# Designing a nanobody against thioredoxin

Target, thioredoxin from Bacillota: MEQIKTKQEFDQLTNENKNVVIDFYASWCGPCKMLAPIFENVAATTQNVKFVKVNVDEATELASLFGIQSIPTMIYIKEKKLEKRELGFKTKEQILENIERIF

Starting nanobody, numbered sequentially along the chain: QVQLVESGGGSVQAGGSLRLSCAASGSTSRIQYYGWYRQAPGKQRELVAAILSDGSTNYADFVKGRFTISRDNAKNTVYLQMNSLKPEDTAVYYCKAAAPSLYTPNIMDAYWGQGTQVTVSS

In silico complex, binder last:
Amino acid sequence: MEQIKTKQEFDQLTNENKNVVIDFYASWCGPCKMLAPIFENVAATTQNVKFVKVNVDEATELASLFGIQSIPTMIYIKEKKLEKRELGFKTKEQILENIERIF
Amino acid sequence: QVQLVESGGGSVQAGGSLRLSCAASGSTSRIQYYGWYRQAPGKQRELVAAILSDGSTNYADFVKGRFTISRDNAKNTVYLQMNSLKPEDTAVYYCKAAAPSLYTPNIMDAYWGQGTQVTVSS
């Protein structure tokens, strides 16, 4: 699973991919650890969507840019526009529903 | 709700030491994470040191054994002992706590102090 840390990496990511989902997490976050395998499974089985992770402790610029104050948080971006912000743990079904509705 | 107040900052010569304190109040029994972060002028805020509820610690690479995070559970206070200070350690130092949300299931909330200035002269 690709991870990004900088605004430059984010800008490149959204230049190269129309549909992006970002998982903001930290290593100390229990609900984030529960979400991780689900996020990776959805990424492996979904076409035409780029999935990336951002560790908020290693990527403070990105966390600040997106106003992340709680984790986990998933950000859905379509054609460089923030379409949805989801707070907290989500099931595979909830993530797939968002993908269908947004992309 | 958790409130954090940092203290212990100040000015020191290179090679000197400072001890920062972060006093936590409010719903402190739920806190699972404390971290010290710093932000120098024109730079992004960065992790310095962290301590988990199980006592395990983590340090940024630039610390190189110079700083020690610790806590006193009886006082709800977290410390950062800073030794062998360098001019590049000059920054505002922030305390962060994280706890499970009271209102939203399966989410961790972060709380920040207002910061304390550390200035290291050469």

All structures and binding changes here are computed predictions, not experimental observations.

## Trial 1: aspartate 109 to glycine

Problem: In the binder's CDR3 loop, Asp109 hydrogen-bonds to target Ser70. What happens when it becomes glycine?

Solution: Predicted binding is reduced, and the starting design remains the baseline. The binder has no reliable placement, perhaps because glycine removes the side-chain hydrogen bond and loosens the loop.

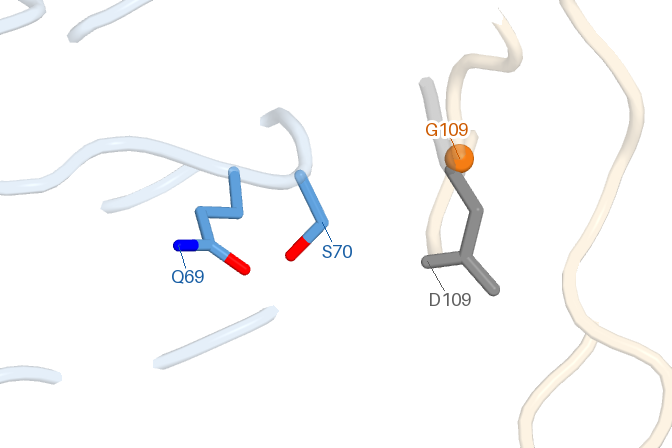
Aspartate 109 (old side chain, gray) to glycine (new residue, orange), with target Gln69 and Ser70 in blue. Dashes in these pictures mark polar contacts in a single prediction; some don't hold up in repeat predictions, and the text doesn't count them.

## Trial 2: tyrosine 33 to tryptophan

Problem: Binder Tyr33, in CDR1, rests against target Trp28. How does tryptophan fare in its place?

Solution: The calculation disfavors the swap and yields no dependable complex. Tryptophan is also aromatic, but its double ring may fit poorly here.

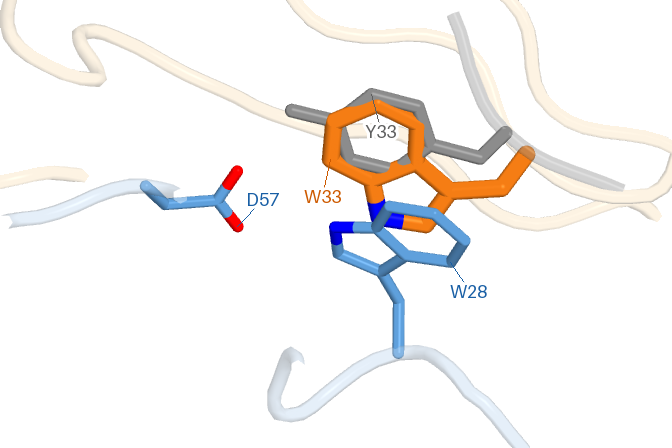
Tyrosine 33 to tryptophan, with target Trp28 and Asp57.

## Trial 3: asparagine 106 to phenylalanine, methionine 108 to tyrosine

Problem: In CDR3, Asn106 touches target Pro31 and Phe89, while Met108 touches Trp28, Cys29 and Pro31. Their backbones hydrogen-bond to those of target Phe89 and Ile71, respectively. What do two aromatic replacements do?

Solution: Predicted affinity decreases, and the binding arrangement is uncertain. Either ring could crowd the backbone pairing.

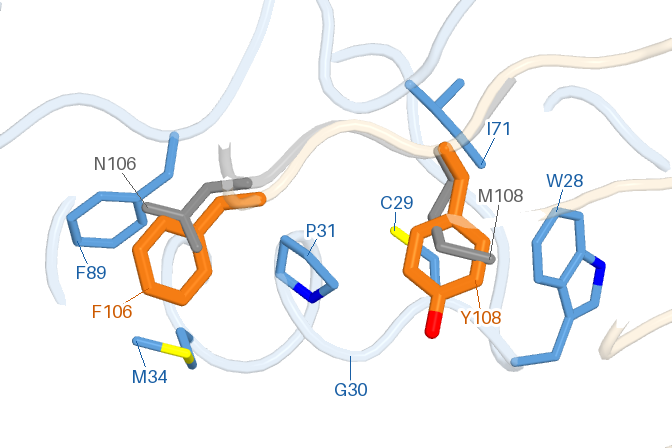
Asparagine 106 to phenylalanine and methionine 108 to tyrosine, with target Trp28, Cys29, Pro31, Ile71 and Phe89.

## Trial 4: tyrosine 33 to valine, alanine 98 to serine

Problem: Binder Tyr33 and CDR3's Ala98 both contact target Trp28. What follows from valine and serine at these positions?

Solution: Predicted binding is weaker, with no trustworthy pose. Losing a ring, adding a polar hydroxyl, or both may spoil the surface that meets Trp28.

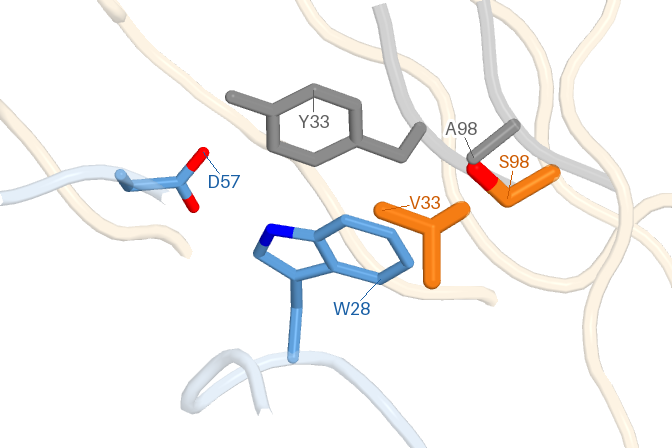
Tyrosine 33 to valine and alanine 98 to serine, with target Trp28 and Asp57.

## Trial 5: tyrosine 33 to leucine, leucine 52 to serine

Problem: Like Tyr33, the binder's CDR2 residue Leu52 lies against target Trp28. What if they become leucine and serine, respectively?

Solution: The pair is disfavored by the calculation, and the binder's position is unresolved. Both side chains shrink, possibly leaving Trp28 less covered.

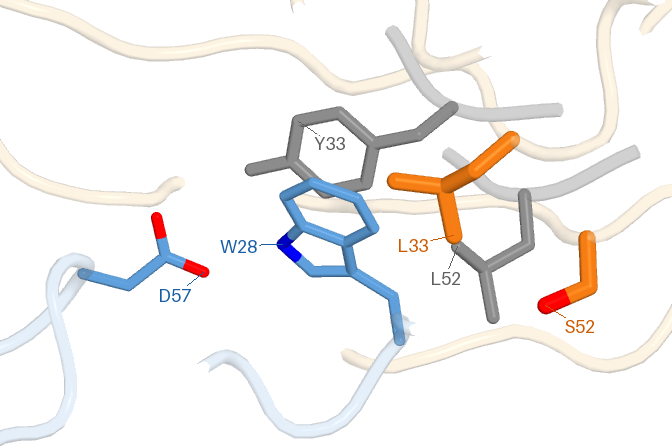
Tyrosine 33 to leucine and leucine 52 to serine, with target Trp28 and Asp57.

## Trial 6: tyrosine 33 to methionine, alanine 98 to valine

Problem: Can methionine and valine stand in for binder Tyr33 and Ala98 against target Trp28?

Solution: Predicted binding is reduced, and no convincing complex emerges. Both replacements are hydrophobic, which suggests that shape matters too, though their effects cannot be separated.

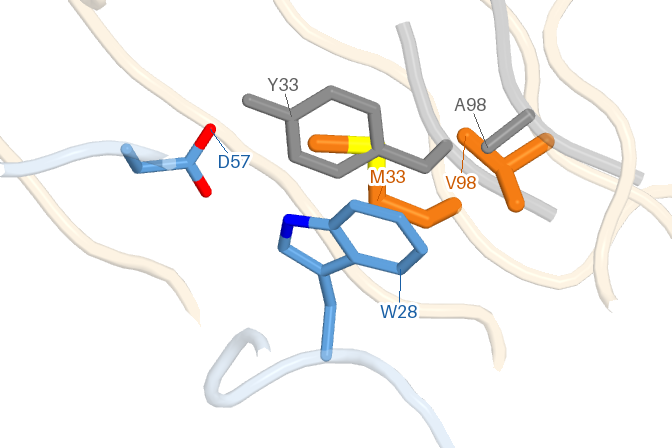
Tyrosine 33 to methionine and alanine 98 to valine, with target Trp28 and Asp57.

## Trial 7: tyrosine 33 to leucine

Problem: What happens when binder Tyr33, which touches target Trp28, becomes leucine with no other swap?

Solution: This alone weakens predicted binding and leaves the pose in doubt. Leucine probably cannot reproduce tyrosine's flat face against the target's ring.

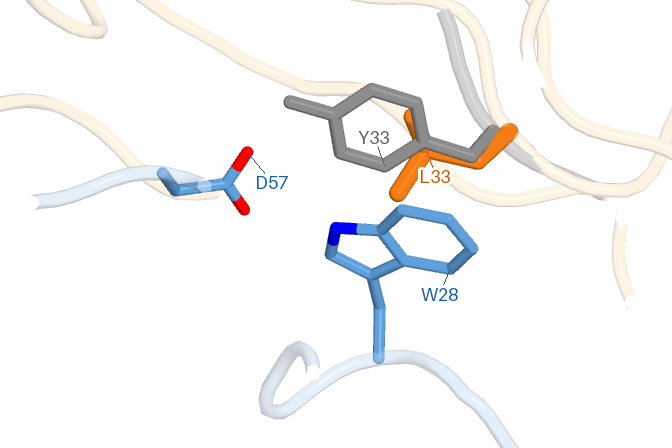
Tyrosine 33 to leucine, with target Trp28 and Asp57.

## Trial 8: tyrosine 33 to aspartate, alanine 98 to serine

Problem: How does the binder respond when Tyr33 and Ala98, both against target Trp28, become aspartate and serine?

Solution: Predicted affinity falls, without a credible placement. Charged and polar groups are costly to remove from water, so either may suit this hydrophobic contact poorly.

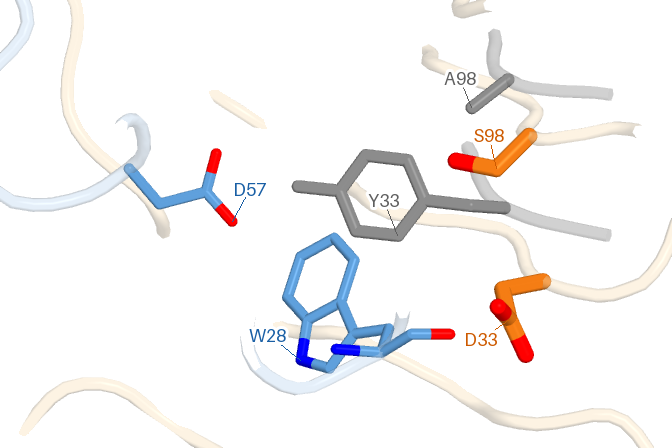
Tyrosine 33 to aspartate and alanine 98 to serine, with target Trp28 and Asp57.

## Trial 9: leucine 52 to arginine

Problem: Binder Leu52 contacts target Trp28. What does a long, positively charged arginine do there?

Solution: Predicted binding is essentially unchanged, so the starting design is still the baseline. Arg52 keeps the Trp28 contact but sits near the target's positive Lys33. Arginine can lie well against aromatic rings, but repulsion may offset any gain.

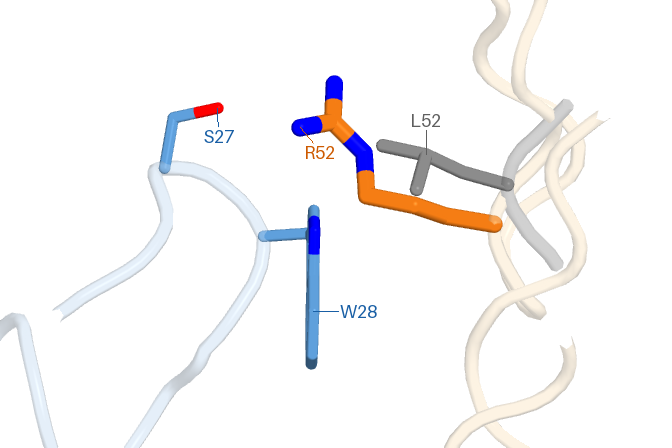
Leucine 52 to arginine, with target Ser27 and Trp28.

## Trial 10: methionine 108 to isoleucine

Problem: Binder Met108 touches target Trp28, Cys29 and Pro31, and pairs its backbone with Ile71. What changes with isoleucine?

Solution: Predicted binding is greatly improved, and this design becomes the baseline. Ile108 keeps the backbone hydrogen bond and the Trp28 and Pro31 contacts, trading Cys29 for packing against Ile71. Binder Ile107 loses touch with target Ser70. Compact, branched isoleucine probably fits this hydrophobic hollow better than flexible methionine and steadies an extended backbone.

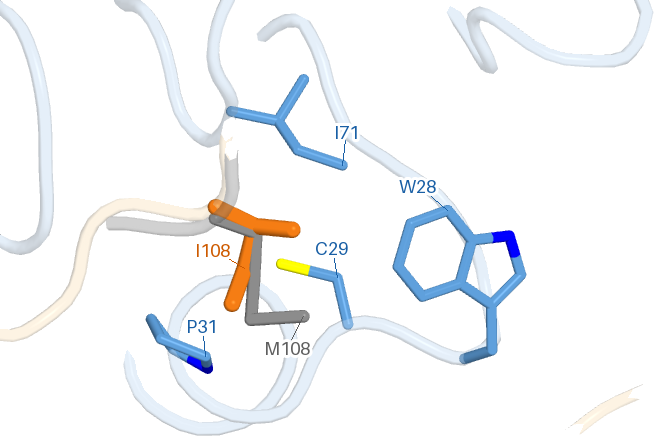
Methionine 108 to isoleucine, with target Trp28, Cys29, Pro31 and Ile71.

## Trial 11: tyrosine 33 to glutamine, isoleucine 108 to phenylalanine

Problem: Binder Tyr33 meets target Trp28, and Ile108 nestles among Trp28, Pro31 and Ile71. How do glutamine and phenylalanine compare?

Solution: Predicted affinity decreases sharply, and the complex cannot be placed reliably. The lost ring at 33, the added bulk at 108, or both could be responsible.

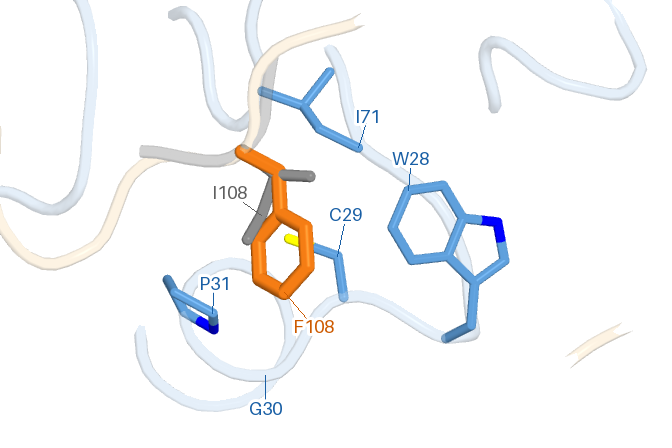
Isoleucine 108 to phenylalanine, with target Trp28, Cys29, Gly30, Pro31 and Ile71.

## Trial 12: asparagine 106 to isoleucine

Problem: Binder Asn106 touches target Pro31 and Phe89 and hydrogen-bonds backbone to backbone with Phe89. Does isoleucine suit this spot?

Solution: The calculation strongly disfavors it. Ile106 keeps both Phe89 interactions but loses Pro31, and binder Ile107 loses target Gly88. These modest changes hardly explain so large a drop; the branched side chain may strain the loop.

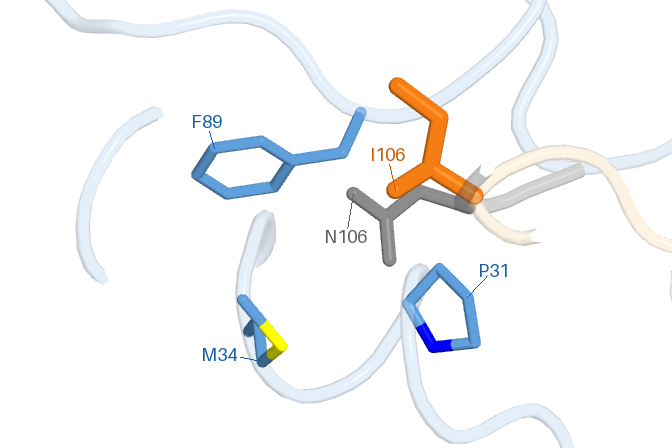
Asparagine 106 to isoleucine, with target Pro31, Met34 and Phe89.

## Trial 13: leucine 52 to isoleucine, isoleucine 108 to phenylalanine

Problem: Binder Leu52 touches target Trp28, while Ile108 contacts Trp28, Pro31 and Ile71. What results from isoleucine at 52 and phenylalanine at 108?

Solution: Predicted binding is much weaker, and the pose is unreliable. Since position 52 tolerates arginine, suspicion falls on the bulky Phe108, but that swap is never tested alone.

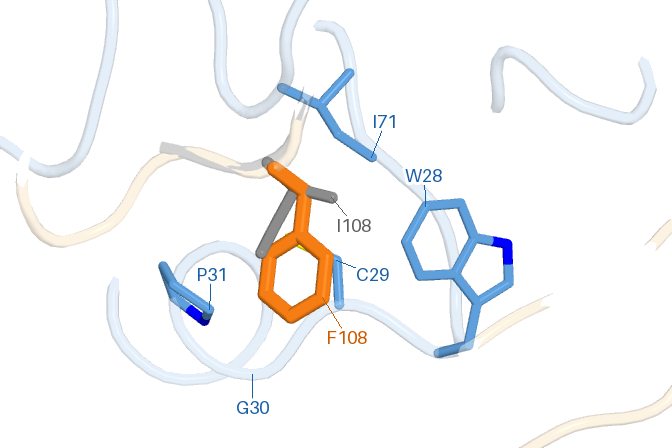
Isoleucine 108 to phenylalanine, with target Trp28, Cys29, Gly30, Pro31 and Ile71.

## Trial 14: asparagine 106 to glycine, alanine 110 to glycine

Problem: In CDR3, Asn106 touches target Pro31 and Phe89 and pairs with Phe89's backbone, while Ala110 pairs with Gln69's. What happens when both become glycine?

Solution: Predicted affinity increases, making this the new baseline. Both backbone hydrogen bonds survive, although position 106 no longer packs against Pro31 or Phe89. The contacts do not explain the gain; added flexibility at either position may let the loop settle more comfortably.

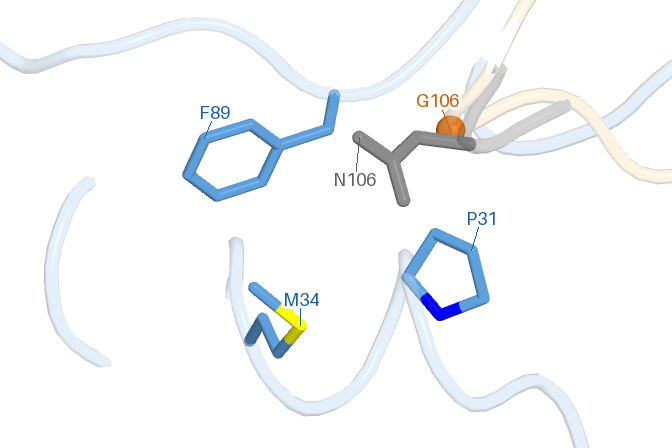
Asparagine 106 to glycine, with target Pro31, Met34 and Phe89.

## Trial 15: isoleucine 107 to valine, glycine 110 to leucine

Problem: Binder Ile107 lies against target Leu87 and Gly88, and Gly110 offers only a backbone hydrogen bond to Gln69. How do valine and leucine fare?

Solution: The calculation favors the pair, and both swaps join the baseline. Val107 keeps Leu87 but loses Gly88. Leu110 retains the hydrogen bond and adds packing against target Gln69 and Ile71. That extra coverage is a plausible cause, though neither swap is isolated.

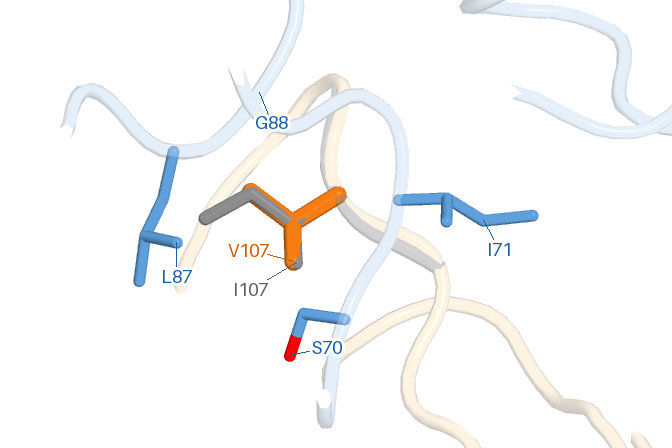
Isoleucine 107 to valine, with target Ser70, Ile71, Leu87 and Gly88.

## Trial 16: tyrosine 33 to leucine

Problem: Binder Tyr33 still contacts target Trp28. With CDR3 remodelled, what does leucine do here?

Solution: Predicted binding is greatly reduced, so the baseline stands. Leu33 touches Trp28, as binder Leu110 now does, and binder Gln44 gains a hydrogen bond to target Thr60's backbone. However, binder Leu52 loses Trp28 and Tyr37 loses Thr60. Tyrosine's ring may help seat the surrounding interface.

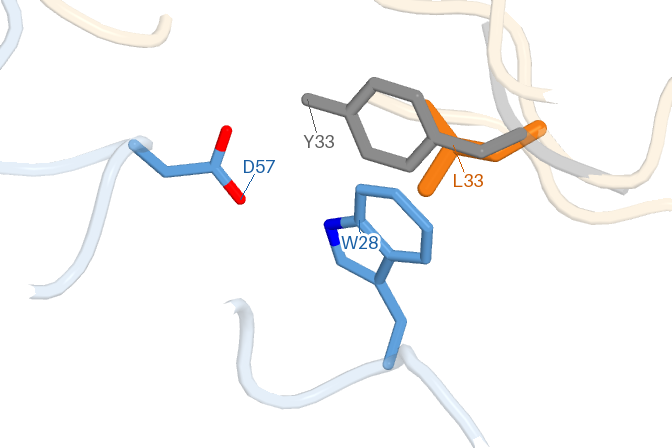
Tyrosine 33 to leucine, with target Trp28 and Asp57.

## The resulting design

The best design comes from trial 15 and carries Gly106, Val107, Ile108 and Leu110. Its predicted binding is much stronger than the starting design's, and its interface is modelled with confidence.

Final sequence: QVQLVESGGGSVQAGGSLRLSCAASGSTSRIQYYGWYRQAPGKQRELVAAILSDGSTNYADFVKGRFTISRDNAKNTVYLQMNSLKPEDTAVYYCKAAAPSLYTPGVIDLYWGQGTQVTVSS

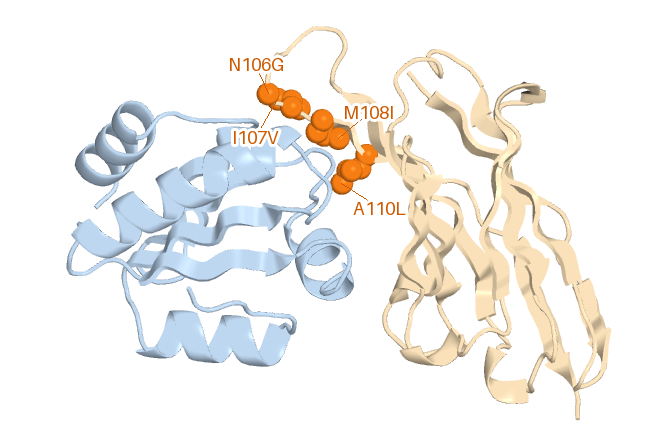
The final complex, with the target pale blue, the binder pale orange and side chains that differ from the start as orange spheres.

## What this target wants from a binder

The predictions favor a CDR3 whose backbone at 106, 108 and 110 hydrogen-bonds to target Phe89, Ile71 and Gln69. The clearest gain comes from isoleucine at 108, a compact hydrophobic fit among target Trp28, Pro31 and Ile71. Glycine at 106, valine at 107 against target Leu87, and leucine at 110 over Gln69 and Ile71 are favored too, though only tested in pairs. Aspartate at 109, bonded to target Ser70, is preferred to glycine.

Around target Trp28, the calculation favors tyrosine at binder position 33, supported by small Ala98 and by leucine or arginine at 52. The binder's framework supplies further contacts, never varied here: Tyr37 hydrogen-bonds to target Asp57, while Gln44 and Arg45 engage Glu61 and Thr60. Lys96 in CDR3, also untested, forms a salt bridge with Asp57.

The predictions argue against replacing Tyr33, putting isoleucine at 106 or removing the side chain at 109. Aromatic rings at 106 or 108 also look unpromising, although that evidence comes only from combined swaps.